# Mutating a nanobody against a SnoaL-like polyketide cyclase

The starting design is a 119-residue nanobody that sits against helix, strand and loop residues of a bacterial SnoaL-like polyketide cyclase. All structures and binding outcomes here are computed, not measured.

Target sequence: MDRTEKRSAREVLDDHLKESQTGSVEADLARNYAEDVVVLMRGEAHHGHEGVRGLARLLRQELPDASFEYGSCVVASEFGFLEWSGRGGQAYVKDGADSYVIREGKIVAQTIHYTVQRSSAS

Starting nanobody: QLQLVESGGGLVQPGGSLRLSCEASGSTSSILDMAWYRQAPGKQRELVAWIFIGGTWIYADSVKGRFTISRDNAKNTVYLQMNSLRPEDTAIYYCAAFTDEKWWSLKHWGKGTPVTVSS

Backbone model:
Amino acid sequence: MDRTEKRSAREVLDDHLKESQTGSVEADLARNYAEDVVVLMRGEAHHGHEGVRGLARLLRQELPDASFEYGSCVVASEFGFLEWSGRGGQAYVKDGADSYVIREGKIVAQTIHYTVQRSSAS
Amino acid sequence: QLQLVESGGGLVQPGGSLRLSCEASGSTSSILDMAWYRQAPGKQRELVAWIFIGGTWIYADSVKGRFTISRDNAKNTVYLQMNSLRPEDTAIYYCAAFTDEKWWSLKHWGKGTPVTVSS
């Protein structure tokens, strides 16, 4: 195994989560996402880096100027699982959950679930 | 200047169909994603369907299987085909476009097109 050239699944996931906090989608894509990644969310498949960019834009619309808190973050073999919460504007998420398949130092598949809730003040 | 003009709304009976169109004009080269939202009387505006620049989409659960969003980039137009309409679909339907900004998209709205579904 050539371990000096490939990051572990934990290292990839940790870097992805760091980039998610900073808002640097392009750096995250370049380092952490396979070009042919598939992301499953809300009953649809989203492909490639443009799929990830689009989902990032949607999330920013749903949670403007978001702050995220990461709960459990589990890595086993090539698999990752993250529980998260977030808030932005008058909206928040309490039930965020992502899963990952990470191979050869890149995310090759991801699933995303979250429910956007709004405060009663509007 | 980016302008969005919706059309195709109207009065239809339950079970009927309508096709909404939204044509963008002006600074259209900066558009990334487009979407349809709706606002029923006394309710907040809600996302109905979103189409990404890459051609994938997302639907609200309440319209899946009945509504189809599509996009003609050459005409800068987004469509919403609405089938099996129900009284609960009655709302003003708004087109939205999301344009390129440094670190997030700026949202632009159309003026809306009313849809009424009743017997």

Numbering is sequential along each chain, with no antibody scheme applied.

CDR2 supplies most of the interface. Its Trp50 and Phe52 flank target Leu58, Ile53 meets target Glu50, and Thr56 and Trp57 hydrogen-bond to target His46 and Glu44, respectively. In CDR1, Asp33 forms a salt bridge with target Arg57, while CDR3 touches target Gln61. Mutations always refer to the binder, and the starting design is the first lead.

## Trp50→Tyr and Ile53→His

Problem: Trp50 lies against target Leu58 and Gln61, and Ile53 against target Glu50. Does Trp50→Tyr with Ile53→His help, hurt, or make no difference?

Solution: It hurts predicted binding, so the lead stands. Tyr50 keeps target Leu58 but loses Gln61, while His53 still meets target Glu50. The smaller ring at 50 may cover the helix less well, though either mutation could be responsible.

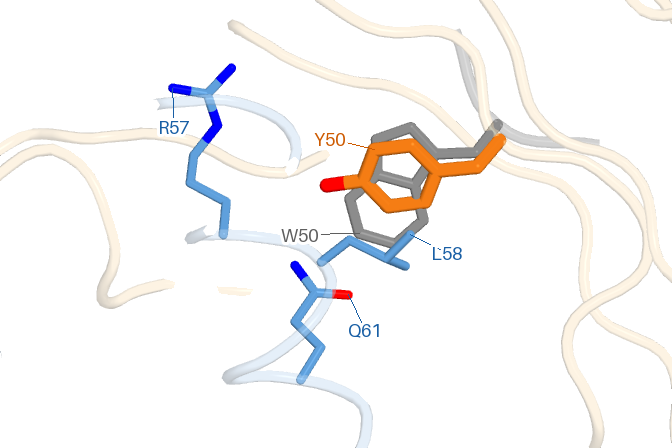
Trp50→Tyr, with the old side chain gray, the new one orange, and target Arg57, Leu58 and Gln61 blue. The close-ups each come from a single predicted structure, whose polar contacts are dashed; the text follows the consensus of the predictions, so the two can differ.

## Lys107→Asp

Problem: Lys107 in CDR3 rests against target Gln61. How would you characterise the effect of Lys107→Asp on binding?

Solution: Favourable: predicted binding improves, and this variant becomes the current lead. Asp107 makes no lasting contact, but binder Phe98 shifts from target Gln61 to Arg57, and binder Ile58 gains target Leu58. The benefit may be indirect, perhaps from removing positive charge near an arginine-bearing helix.

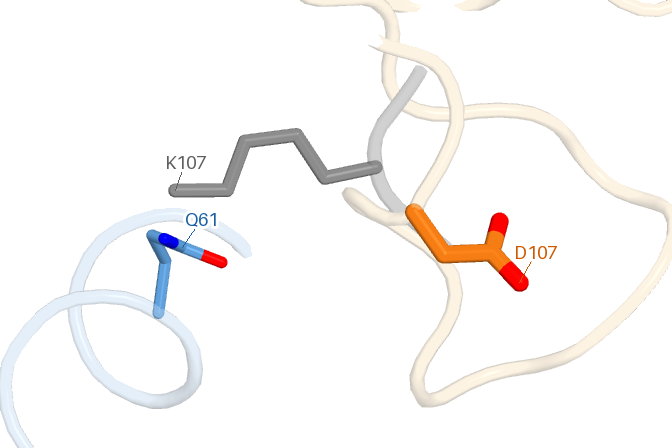
Lys107→Asp, shown with target Gln61.

## Ile53→Asn and Trp103→Gly

Problem: Ile53 touches target Glu50, and the backbone of Trp103 in CDR3 hydrogen-bonds to target Arg60. Is Ile53→Asn with Trp103→Gly beneficial, detrimental, or neutral?

Solution: Beneficial in the prediction, and both mutations join the current lead. Asn53 adds a hydrogen bond to target Glu50, and Gly103 preserves the backbone bond. An amide plausibly suits a carboxylate better than a hydrocarbon does, but neither mutation is tested alone.

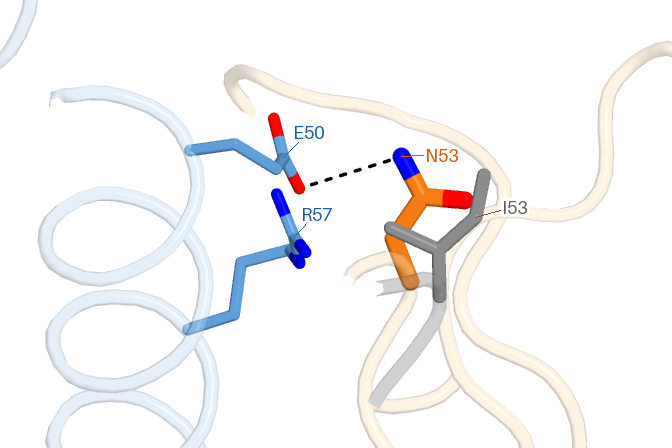
Ile53→Asn, shown with target Glu50 and Arg57.

## Trp57→Tyr and Leu106→Asp

Problem: Trp57 hydrogen-bonds to target Glu44. Leu106 in CDR3 leans on target Gln61 and bonds to it through the backbone. Does Trp57→Tyr with Leu106→Asp help, hurt, or change nothing?

Solution: It hurts predicted binding greatly and is dropped. Tyr57 touches target Glu44 without the hydrogen bond, Asp106 disengages, and binder Ile58 and Phe98 lose target Leu58 and Arg57, respectively. Either the lost bond at 57 or the loosened CDR3 could explain this.

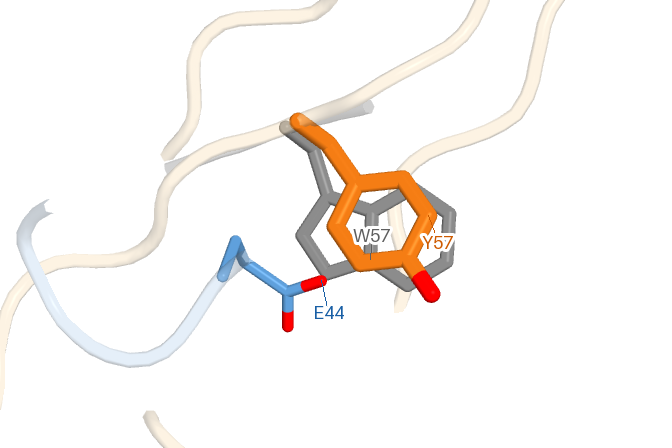
Trp57→Tyr, shown with target Glu44.

## Thr56→Ser and Ser105→Gly

Problem: Thr56 touches and hydrogen-bonds to target His46, while Ser105 in CDR3 grazes target Gln61. What effect does Thr56→Ser with Ser105→Gly have?

Solution: Favourable: modelled binding improves, and both are carried forward. Ser56 keeps its hold on target His46 and also meets Glu44, while Gly105 remains peripheral. Losing threonine's methyl group may let the loop settle against the target strand.

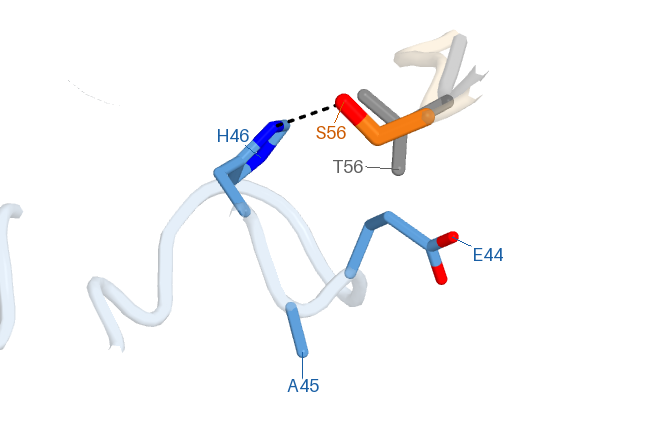
Thr56→Ser, shown with target Glu44, Ala45 and His46.

## Ser56→Asp

Problem: Ser56 contacts target Glu44 and hydrogen-bonds to target His46. Which label fits Ser56→Asp: beneficial, detrimental, or neutral?

Solution: Neutral as computed, so Ser56 stays. Asp56 still touches target His46 but bonds instead to target His47, including its backbone. Binder Trp57 and Lys64 gain hydrogen bonds, while Trp50 and Ile58 lose some contact with the target helix. These changes appear to cancel.

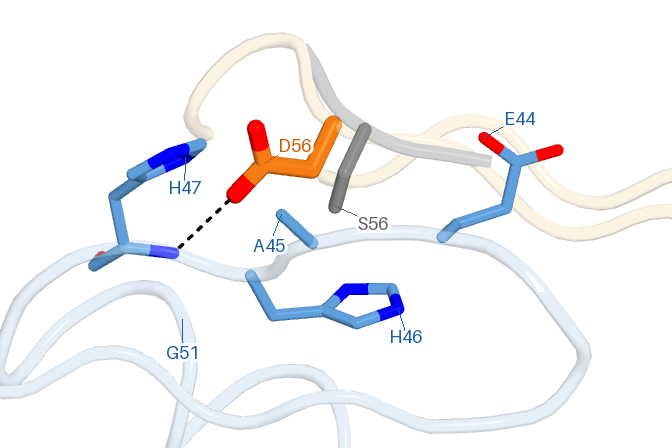
Ser56→Asp, shown with target Glu44, His46 and His47.

## Ser56→Ala and Leu106→Tyr

Problem: Ser56 hydrogen-bonds to target His46, and Leu106 holds target Gln61. Does Ser56→Ala with Leu106→Tyr help, hurt, or make no difference?

Solution: It hurts predicted binding severely, and the current lead stands. The variant cannot be placed reliably on the target, so no contacts explain the result. Removing a hydroxyl at 56 and adding a bulky ring at 106 are both possible causes.

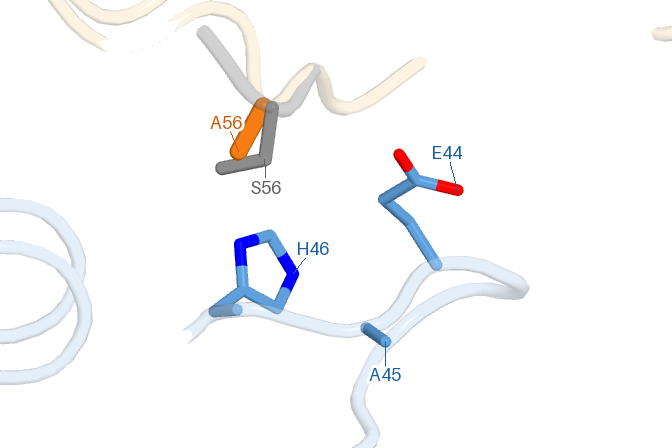
Ser56→Ala laid onto the earlier design's pose, with target Glu44, Ala45 and His46.

## Trp57→Phe

Problem: In the current lead, Trp57 lies against target Glu44 without a hydrogen bond. How does Trp57→Phe affect binding?

Solution: Neutral: predicted binding is essentially unaltered, and Trp57 stays. Phe57 makes the same contact, suggesting that an aromatic face is enough here and that the indole nitrogen is dispensable.

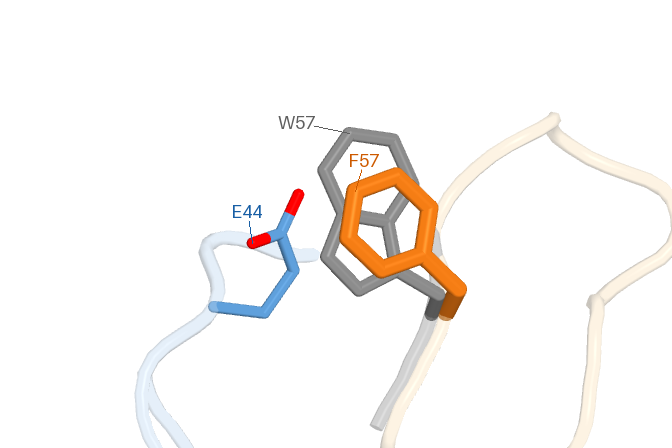
Trp57→Phe, shown with target Glu44.

## Asn53→Asp and Gly103→Trp

Problem: Asn53 hydrogen-bonds to target Glu50, while Gly103 now has no persistent contact. Is Asn53→Asp with Gly103→Trp beneficial, detrimental, or neutral?

Solution: Strongly detrimental in the prediction, so neither is kept. Asp53 puts a negative charge beside target Glu50, and Trp103 finds no stable partner. Repulsion in place of a hydrogen bond is the likely cause, although an effect of tryptophan on loop shape cannot be excluded.

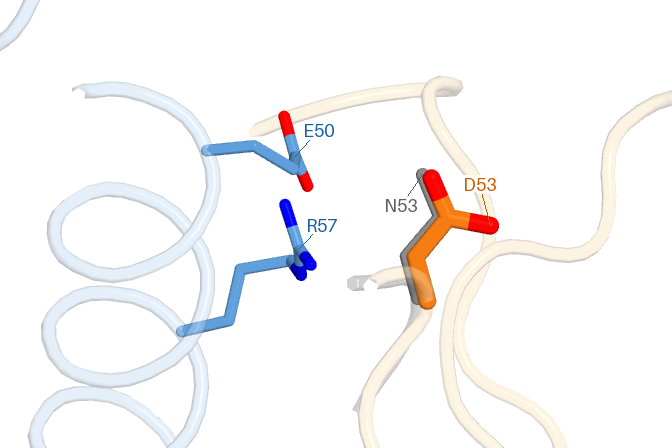
Asn53→Asp, shown with target Glu50 and Arg57.

## Trp104→Tyr and Gly105→Ser

Problem: In CDR3, Trp104 only brushes target Arg60, and Gly105 grazes target Gln61. Does Trp104→Tyr with Gly105→Ser help, hurt, or change nothing?

Solution: It is predicted to change little, and the current lead stands. Tyr104 rests more fully on target Arg60, while Ser105 stays marginal. Contact at this edge seems to count for little.

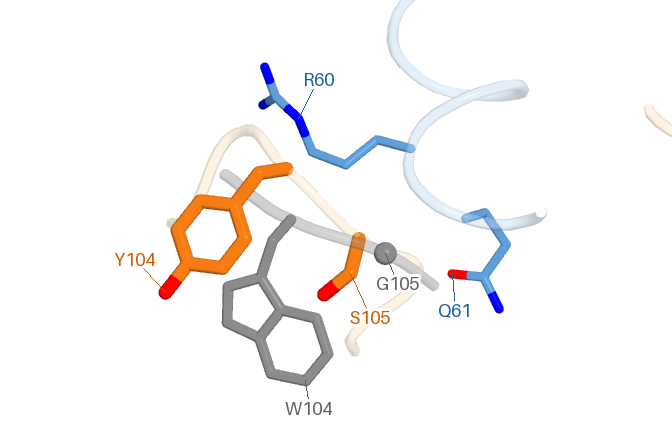
Trp104→Tyr and Gly105→Ser, shown with target Arg60 and Gln61.

## Phe52→Met and Leu106→Gly

Problem: Phe52 nestles among target His46, Gly54, Leu55 and Leu58, and Leu106 holds target Gln61. How would you characterise Phe52→Met with Leu106→Gly?

Solution: Unfavourable: computed binding suffers greatly, and both are dropped. Met52 misses target Leu58, Gly106 lets go of the target, and binder Asn53 loses its hydrogen bond. Both mutations trade nonpolar surface for flexibility, so either could loosen the interface.

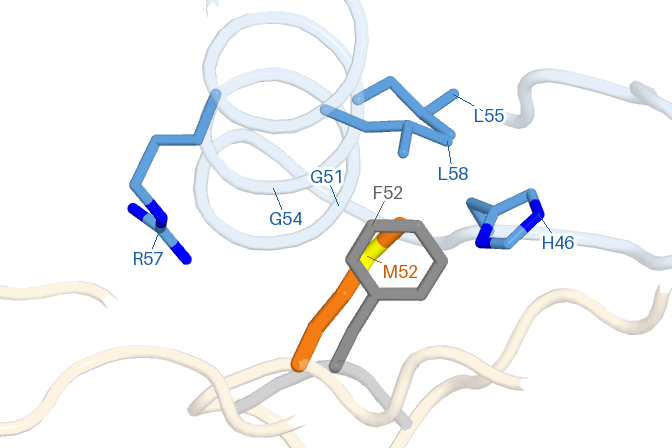
Phe52→Met, shown with target His46, Gly54, Leu55 and Leu58.

## Asp33→Thr and Phe52→His

Problem: Asp33 forms the salt bridge with target Arg57, and Phe52 covers the patch around target Leu55 and Leu58. Which label fits Asp33→Thr with Phe52→His: beneficial, detrimental, or neutral?

Solution: Highly detrimental as modelled, so the current lead stands. No trustworthy pose emerges from which to read contacts. Threonine cannot form a salt bridge, and polar histidine may suit the leucines poorly, but their effects cannot be separated.

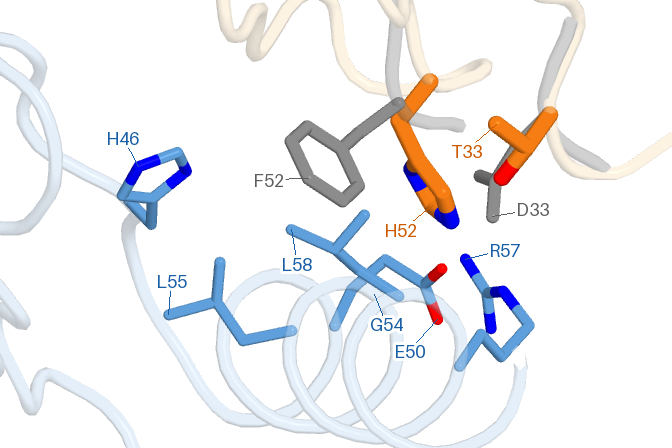
Asp33→Thr and Phe52→His laid onto the earlier design's pose, with target His46, Leu55, Arg57 and Leu58.

## Trp104→Tyr

Problem: Trp104 makes glancing contact with target Arg60. Does Trp104→Tyr alone help, hurt, or make no difference?

Solution: It makes little difference to predicted binding, and Trp104 stays. Here Tyr104 also just skims target Arg60, so this position appears to accept either ring.

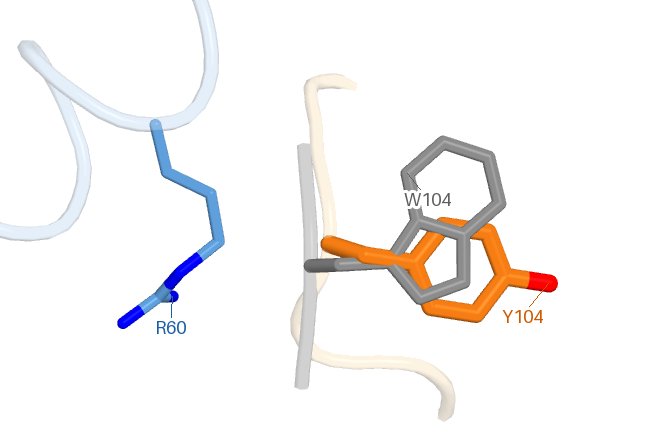
Trp104→Tyr, shown with target Arg60.

## Leu32→Asp

Problem: Leu32 in CDR1 lies along target Arg57. What effect does Leu32→Asp have on binding?

Solution: Unfavourable: predicted binding suffers badly, and Leu32 stays. Asp32 still touches target Arg57 but also sits close to target Glu50, and binder Ser56 loses target Glu44. Repulsion between the carboxylates probably outweighs any attraction to the arginine.

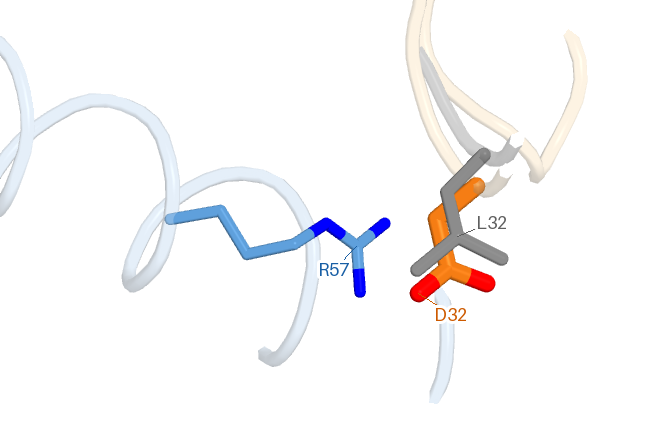
Leu32→Asp, shown with target Arg57.

## Gly105→Ser

Problem: Gly105 scarcely reaches target Gln61. Is Gly105→Ser alone beneficial, detrimental, or neutral?

Solution: Neutral in the prediction, so Gly105 stays. Ser105 makes equally faint contact. Because this reversal changes so little, the earlier gain from Thr56→Ser with Ser105→Gly probably comes from position 56.

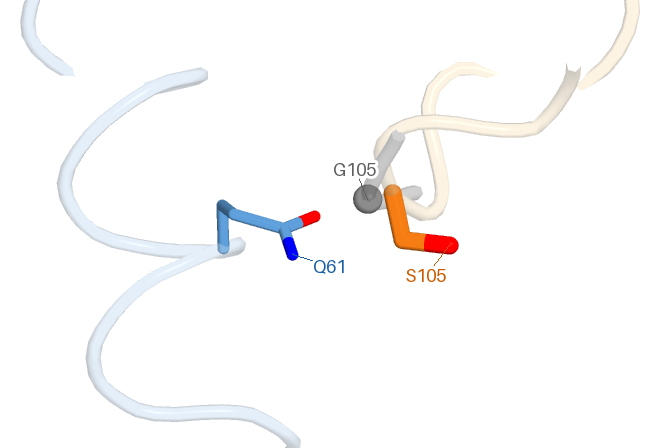
Gly105→Ser, shown with target Gln61.

## The final design and what the target wants

The best design carries Ile53→Asn, Thr56→Ser, Trp103→Gly, Ser105→Gly and Lys107→Asp. It is predicted to bind far better than the start, with a confidently modelled interface.

Final sequence: QLQLVESGGGLVQPGGSLRLSCEASGSTSSILDMAWYRQAPGKQRELVAWIFNGGSWIYADSVKGRFTISRDNAKNTVYLQMNSLRPEDTAIYYCAAFTDEKGWGLDHWGKGTPVTVSS

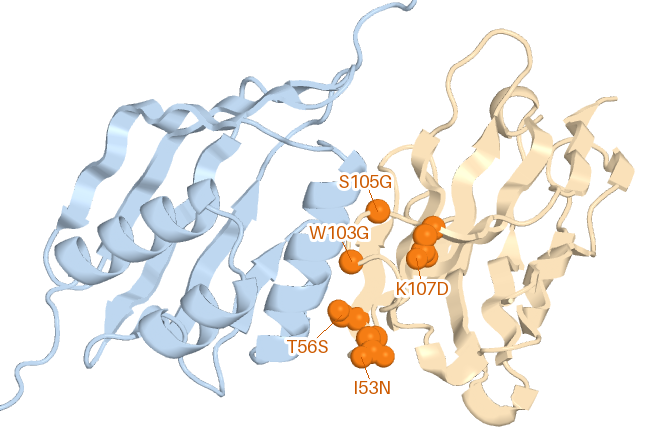
The final complex, with the target pale blue, the binder pale orange, and side chains that differ from the start as orange spheres.

The predictions favour an aromatic core in CDR2, with Trp50 and Phe52 around target Leu58, supported by binder Ile58. They also favour nonpolar Leu32 and Phe98 and acidic Asp33 against target Arg57, and Leu106 against target Gln61. Much of this rests on contacts and paired mutations, with only Leu32 tested alone.

Around that core, the preferred binder has a neutral hydrogen-bond donor at 53 for target Glu50, a small polar residue such as serine or aspartate at 56, and aspartate over lysine at 107. Phenylalanine at 57, tyrosine at 104 and serine at 105 are tolerated.

The predictions argue against acidic residues near target Glu50, at binder position 32 and probably 53. Variants that replace Phe52 or Leu106, or remove the Asp33 salt bridge, all fare far worse in the combinations computed, so those residues are best preserved.